Substitutions in a nanobody against a bacterial UPF0251 protein

Target, the bacterial UPF0251 protein SAMN05444280_11519: MPRPKNSRSIHEPPLFTEFKPVGVAAKSLLQNNLSLDEYEAVRLADLLELSHEEAAGEMEISRSTFSRLVAVARAKITDTLVNGKMLTIGGGNIHFRKNIIRCLDCGYLFKTKINSTLQKCPQCQSNRLQNLAGGFGHGRCCTKI

Starting nanobody (VHH): EVQLVESGGGLVQPGGSLTLSCAASGFTFRPKAMAWYRQAPGKKRELVAGIINSGITYYMDSVKGRFTISRDNAKNSVYLQMNSLRAEDTAVYYCATDEGLGTRLGEFRPDYLWGQGTLVTVSS

A model of the two together, with the target as the first chain:
């Protein structure tokens, strides 16, 4: 039986989970899927320029695991761009440090406390809200703000 | 203690220049996305410019070509060079960052870490 995977820590959910060439139907495109931990790996290493050791610490994984994740992520992104594919973002054994809520009526994005159940969009007062963290938990790191 | 302290504001004539500074303390500065926001009287706070560690910068359209954001990681500081100032640039300018390692700039985020602001007045 393989070694159990630890849940990997991700800062925030992505705002959008589908990216494609403009003016091309998704049905006609090959797809790459970037898991949420792969997404976070390139954010930390390439956007923020953390060392692999620093980034692995942020994700609560080993440095060697991080190096493998970022290498796979970079290959998928590059293949997506070079070969004109659709990129989807989702999946992985992860938890988010923060939740982001999108208002379905005005598009406003805001953070909430984990256990808040009474929320309206602070911009337009709509109660039509999308939880961008989905079914992923916040883990113990989120219960101690 | 986490702090952002802005300085460099003042009174300047139209067409003049100012450099704003923001000194950060109490957190690891290098990986943070940093931004300048401004708020004119009676208006919402708006993003002016942002910079991430990789050197990618963002500017609102009305300041492109006139303002330059920069950072000095050795001094834990971010700067806004403002040239060709106009009366419409009159505002309180705020330095801001995400409390963690978020990189999303653009929308006003009341959950950011904010400085107290520095007033820029552009008047003849």
């Amino acid at each position: 039986m393989p070694r159990p995977k630890n849940s990997r820590s991700i800062h925030e959910p992505p705002l959008f989970t589908e990216f494609k060439p403009v003016g091309v139907a998704a049905k006609s495109l090959l797809q790459n899927n970037l898991s949420l931990d792969e997404y976070e790996a390139v954010r930390l290493a390439d956007l923020l320029e953390l060392s692999h050791e620093e980034a692995a610490g942020e994700m609560e994984i080993s440095r060697s695991t991080f190096s493998r994740l970022v290498a796979v992520a970079r290959a998928k992104i590059t293949d997506t761009l070079v070969n004109g594919k659709m990129l989807t973002i989702g999946g992985g054994n992860i938890h988010f440090r923060k939740n982001i809520i999108r208002c379905l009526d005005c598009g406003y994005l805001f953070k909430t406390k984990i256990n808040s159940t009474l929320q309206k969009c602070p911009q337009c007062q709509s109660n039509r809200l999308q939880n961008l963290a989905g079914g992923f938990g916040h883990g113990r790191c989120c219960t101690k703000i | 203690e986490v702090q952002l302290v802005e300085s460099g504001g003042g009174l300047v004539q139209p067409g003049g220049s100012l450099t704003l500074s923001c000194a950060a303390s109490g957190f690891t500065f290098r990986p943070k996305a940093m931004a300048w926001y401004r708020q004119a009287p009676g208006k919402k706070r708006e993003l002016v410019a942002g910079i991430i560690n990789s050197g990618i910068t963002y500017y609102m359209d009305s300041v492109k070509g006139r303002f330059t954001i920069s950072r000095d990681n050795a001094k834990n500081s971010v700067y806004l060079q403002m040239n060709s100032l106009r009366a419409e640039d009159t505002a309180v300018y705020y330095c801001a960052t995400d409390e963690g390692l978020g990189t999303r700039l653009g929308e006003f985020r009341p959950d950011y870490l904010w400085g107290q602001g520095t007033l820029v007045t552009v008047s003849s």

The site on the target combined helical residues, including Y39, R43, L47 and L48, with strand residues, including I100, L109, F110 and K111. Loops contributed H11 to L15, E49, L50 and K98. In the starting model, the binder's CDR1 and CDR2 loops lay around target L47 to L50, while CDR3 reached from the helices to target H11, K98 and K111. Numbering is sequential along each chain and follows no antibody scheme.

All structures and effects on binding were computed rather than measured. Each round applied its substitutions to the running best, initially the starting nanobody.

Round 1. D98E, in CDR3, was predicted to be advantageous and became the running best. The aspartate had formed a salt bridge with target K111 while lying near the like-charged target E12. Glutamate kept both features and added a salt bridge with target K98 and a hydrogen bond to target H11. Binder E99 meanwhile exchanged its salt bridge with target K98 for a backbone hydrogen bond. The extra methylene probably brought the carboxylate within reach of more partners.

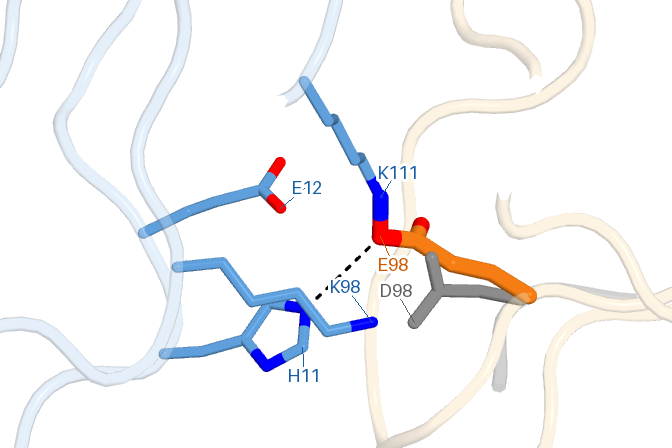
Binder D98E with target H11, E12, K98 and K111, showing the old side chain in gray, the new one in orange and target residues in blue. Only one of the repeated predictions is pictured each time, with dashes for its possible hydrogen bonds; the text follows the consensus of the predictions, so the two can differ.

Round 2. T103Q, in CDR3, was predicted to destabilize the complex and was dropped. Threonine had rested against target L47 and L48. Glutamine still touched L47 and hydrogen-bonded to target R43, but it left L48, and binder S54 lost contact with target E49. A compact side chain against these leucines was apparently worth more than a new polar bond.

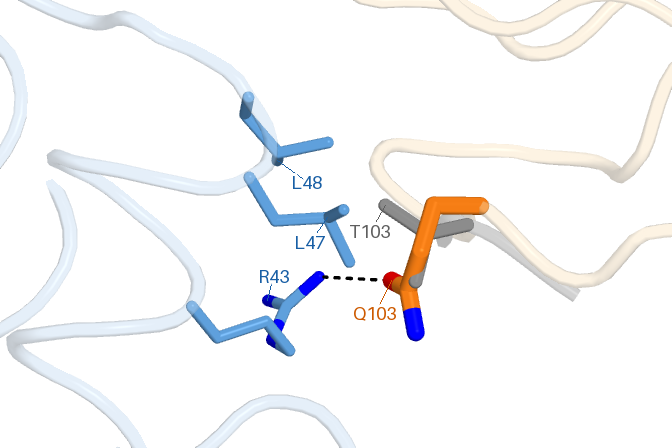
Binder T103Q with target R43, L47 and L48.

Round 3. The CDR3 substitution R109S was predicted to stabilize the complex and was carried forward. Arginine had no persistent contact in the running best, whereas serine settled against target K111. Binder E107 now reached target L109 and K111, and the backbone of binder R104 bonded to that lysine, although R104 lost hydrogen bonds to target P13 and Y39. Removing a bulky, positive side chain may have let the loop approach the lysine's strand.

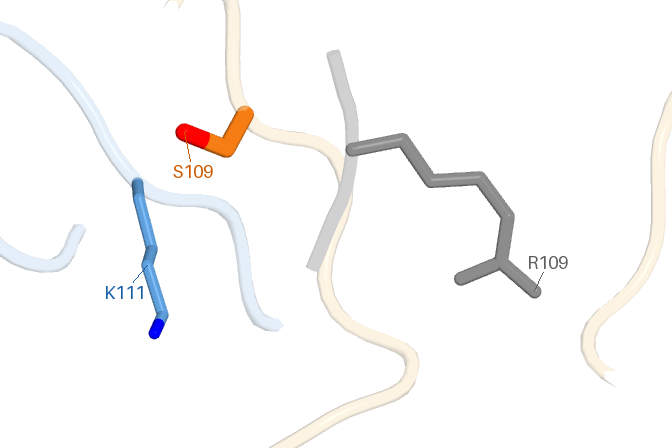
Binder R109S beside target K111.

Round 4. In CDR1, P31I was predicted to be damaging, so proline stayed. Both residues lay against target L50, and that contact did not explain the difference. Elsewhere, binder E98 lost its hydrogen bond to target H11, and binder E107 parted from target K111. Proline's rigidity may have helped to position the binder.

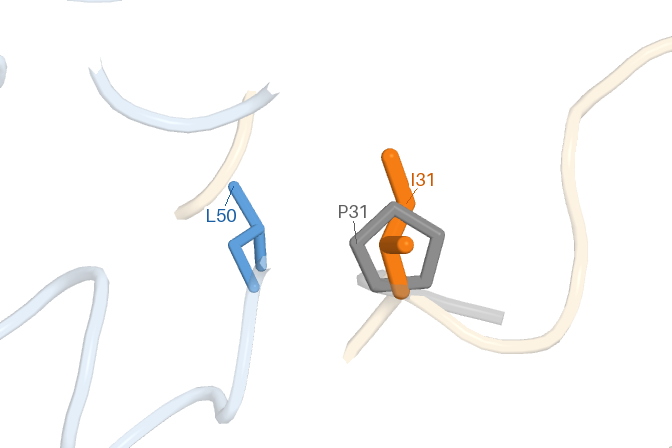
Binder P31I beside target L50.

Round 5. S109G, in CDR3, was predicted to be tolerated, with no clear gain, and serine was retained. Glycine only grazed target K111, while binder R104 regained its hydrogen bonds to target P13 and Y39. Since the serine side chain seemed dispensable, the benefit in round 3 probably came from removing arginine.

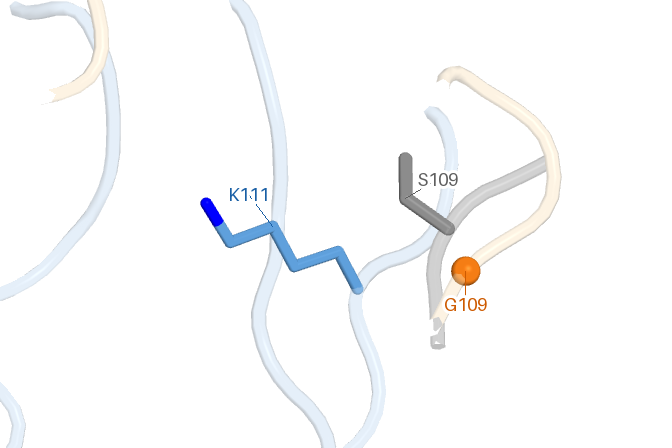
Binder S109G beside target K111.

Round 6. N53L, in CDR2, was predicted to destabilize the complex severely and was rejected. Asparagine had hydrogen-bonded to the backbone of target L48, which a leucine side chain cannot do. The binder shifted, and despite some new contacts, its R30 lost a salt bridge with target E54, its P31 left target L50, and its S54 lost a hydrogen bond to target L47. The asparagine thus appeared to hold CDR1 and CDR2 in register.

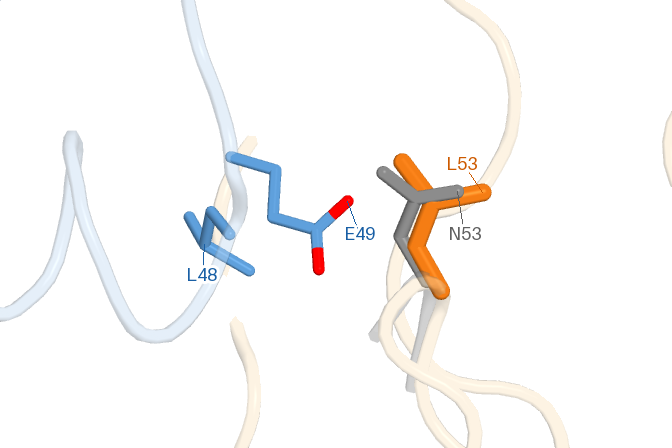
Binder N53L with target L48 and E49.

Round 7. G102W, in CDR3, was predicted to be highly damaging and was discarded. The glycine backbone had hydrogen-bonded to target H11. The variant could not be placed reliably on the target, so its contacts were unknown, but there was plausibly no room for a side chain here.

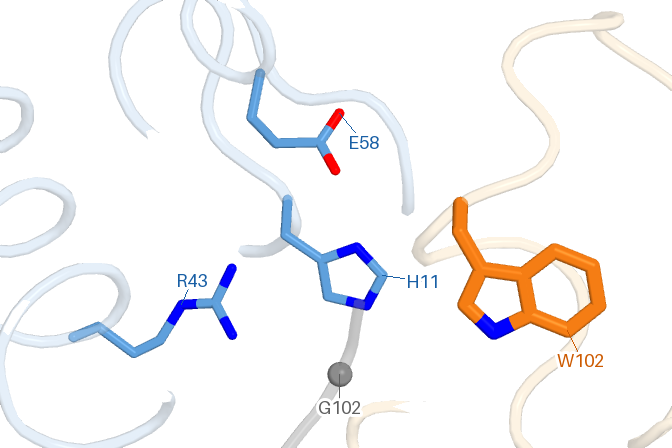
Binder G102W laid onto the earlier design's pose, with target H11, R43 and E58.

Round 8. The CDR3 pair G100S/G102A was predicted to destabilize the complex greatly, and both glycines stayed. Binder G100 had only brushed target H11, to which G102 was bonded. Although the new side chains were small, no dependable binding mode emerged. The loop may have needed glycine's tight fit or unusual backbone angles, but the two effects could not be separated.

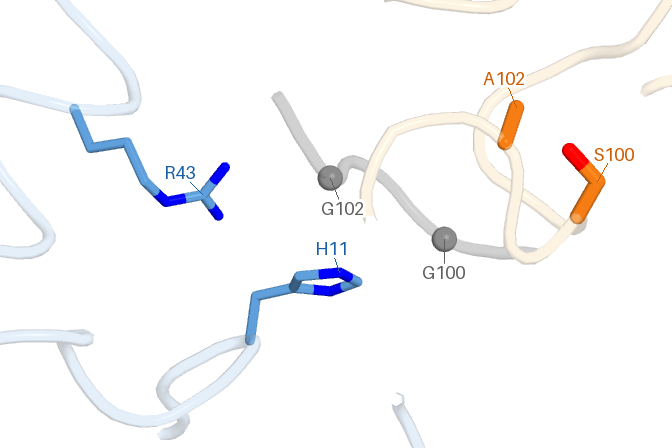
Binder G100S/G102A laid onto the earlier design's pose, with target H11 and R43.

Round 9. E107Y, in CDR3, was predicted to be neutral and left the running best unchanged. Glutamate had lain along target L109, F110 and K111, and tyrosine kept all but F110. Binder R104 recovered hydrogen bonds to target P13 and Y39, while binder E98 lost its bond to target H11. Position 107 seemed not to require a negative charge.

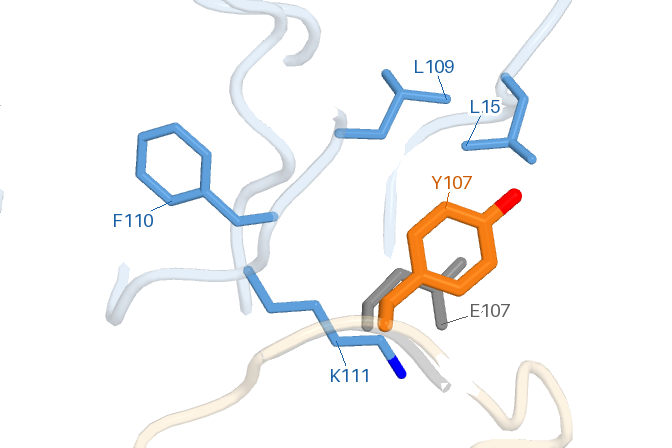
Binder E107Y with target L15, L109, F110 and K111.

Round 10. S54R/S109D, spanning CDR2 and CDR3, was predicted to be tolerated but no better, and was not kept. Binder S54 had bonded to the backbone of target L47 and touched target E49. Arginine bonded instead to the backbone of target D46 and formed a salt bridge with E49. Binder D109 stayed against target K111 and paired with target K98, which lost its bond to the backbone of binder E99. The new salt bridges may merely have repaid the cost of displacing water, or the substitutions may have offset each other.

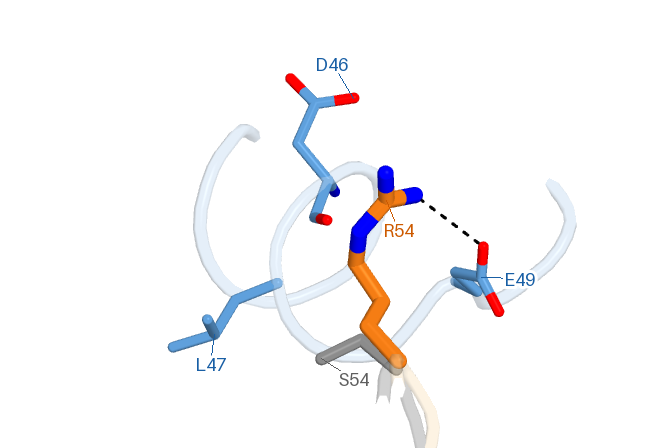
Binder S54R with target D46, L47 and E49.

Round 11. In CDR3, G100R was predicted to be damaging and was set aside. Where glycine had scarcely met target H11, arginine pressed against both H11 and target R97, bringing like charges together. Binder E99 also lost its backbone bond to target K98. Repulsion, reduced backbone freedom or both may have outweighed the added packing.

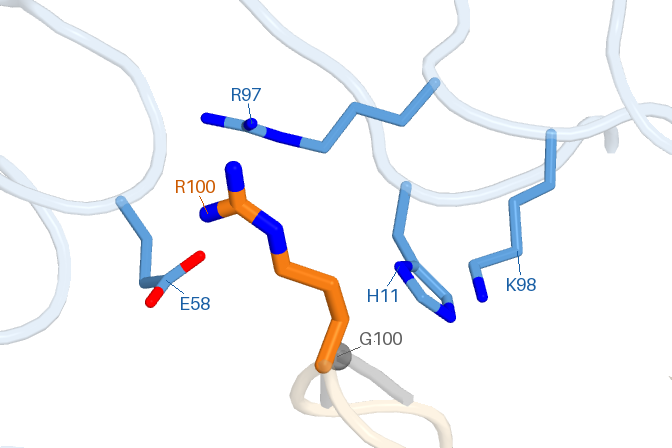
Binder G100R with target H11, E58, R97 and K98.

Round 12. E99Y/G102I, in CDR3, was predicted to be severely damaging and was dropped. The original residues had bonded through their backbones to target K98 and H11, respectively, but the variant had no credible placement. The tyrosine's own effect remained unknown, though every variant lacking binder G102 had fared very poorly.

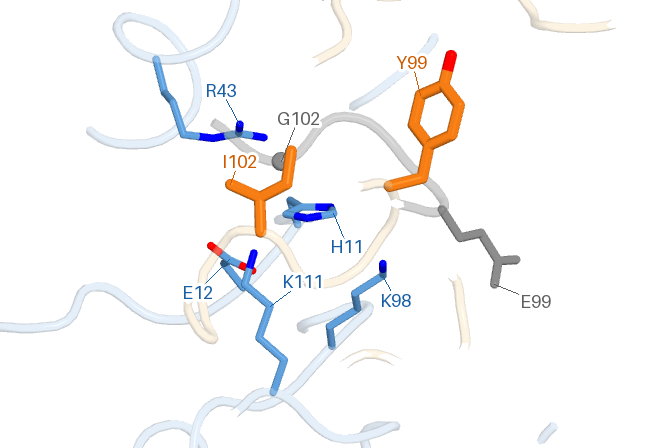
Binder E99Y/G102I laid onto the earlier design's pose, with target H11, E12, R43, K98 and K111.

Round 13. R104P, in CDR3, was predicted to destabilize the complex sharply, so arginine remained. It had supplied a salt bridge with target E12, packing against target L15 and a backbone hydrogen bond to target K111. Proline, which has neither a charge nor a backbone NH, kept none of these. Other contacts were rearranged, and binder E98 and E99 lost their bonds to target K98, suggesting that the disturbance spread along the loop.

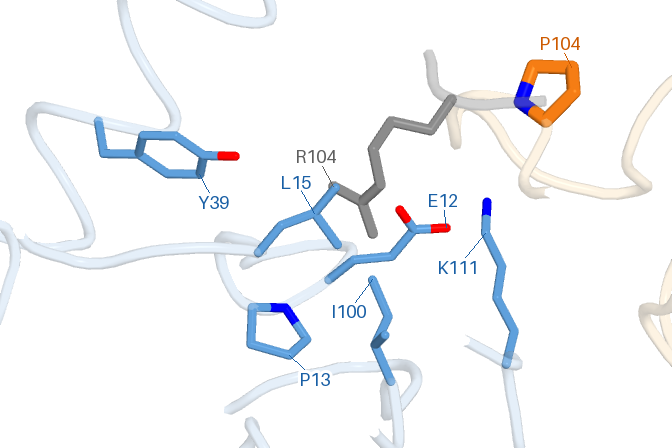
Binder R104P with target E12, P13, L15, Y39, I100 and K111.

Round 14. The CDR3 substitution E98Y was predicted to be highly damaging and was rejected. Glutamate had engaged target H11, K98 and K111, whereas the tyrosine variant gave no trustworthy pose. A bulky, neutral ring presumably could not replace a carboxylate beside these lysines.

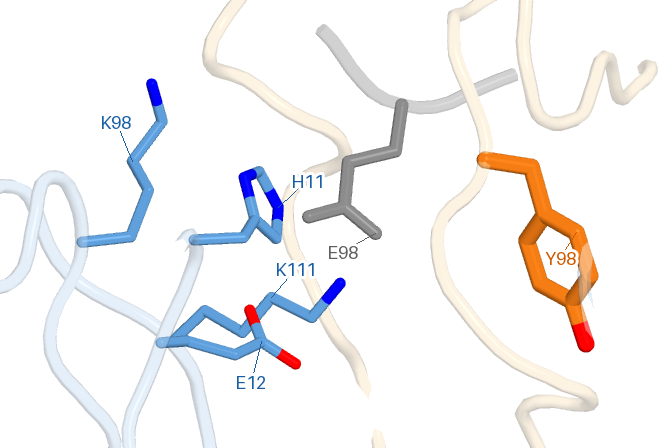
Binder E98Y laid onto the earlier design's pose, with target H11, E12, K98 and K111.

Round 15. R30N/E107I, in CDR1 and CDR3, was predicted to be advantageous and became the running best. Binder R30 had bonded to the backbone of target E49 and formed a salt bridge with target E54, while asparagine made no lasting contact. Isoleucine kept the glutamate's contacts with target L109, F110 and K111 and added target L15 and I100. Fuller coverage of this hydrophobic patch was a plausible explanation, but neither substitution was tested alone.

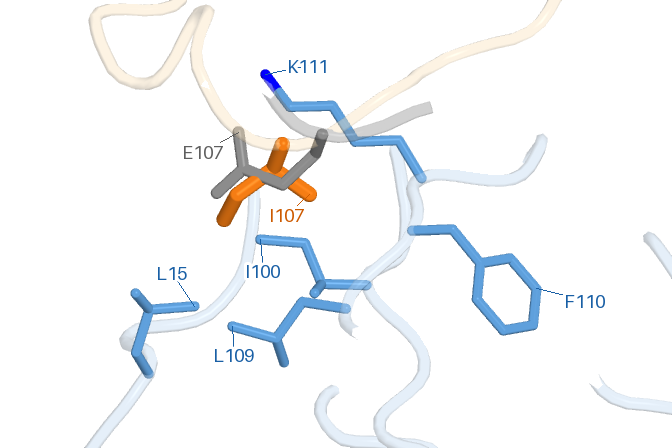
Binder E107I with target L15, I100, L109, F110 and K111.

The best design overall carried R30N/D98E/E107I/R109S. It was predicted to form a far more favorable complex than the starting nanobody, with moderate confidence in the modelled interface.

Final nanobody: EVQLVESGGGLVQPGGSLTLSCAASGFTFNPKAMAWYRQAPGKKRELVAGIINSGITYYMDSVKGRFTISRDNAKNSVYLQMNSLRAEDTAVYYCATEEGLGTRLGIFSPDYLWGQGTLVTVSS

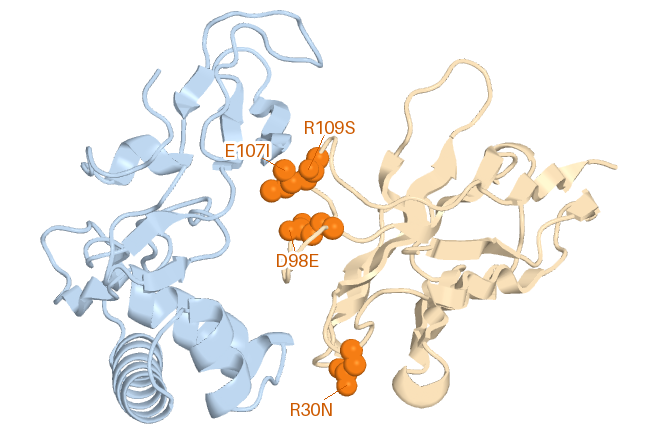
The whole final complex, with the target in pale blue, the binder in pale orange and side chains that differ from the start as orange spheres.

Against this target, the predictions favored an interface carried mainly by CDR3. They preferred glutamate at binder position 98, reaching target H11, K98 and K111, and arginine at 104, meeting target E12 and L15. Between these, they favored glycines at 100 and 102 and a compact threonine at 103 against target L47 and L48. A small residue suited binder position 109, and isoleucine at 107 covered the hydrophobic patch, although its benefit was seen only together with R30N. Outside CDR3, they favored binder N53 for its bond to the target backbone and binder P31 against target L50.

The predictions argued against replacing binder G102, placing arginine at 100 or 109 near positive target residues, or exchanging the polar anchors at 53, 98 and 104 for residues unable to make the same bonds. Added hydrogen bonds and salt bridges did not by themselves ensure better predicted binding.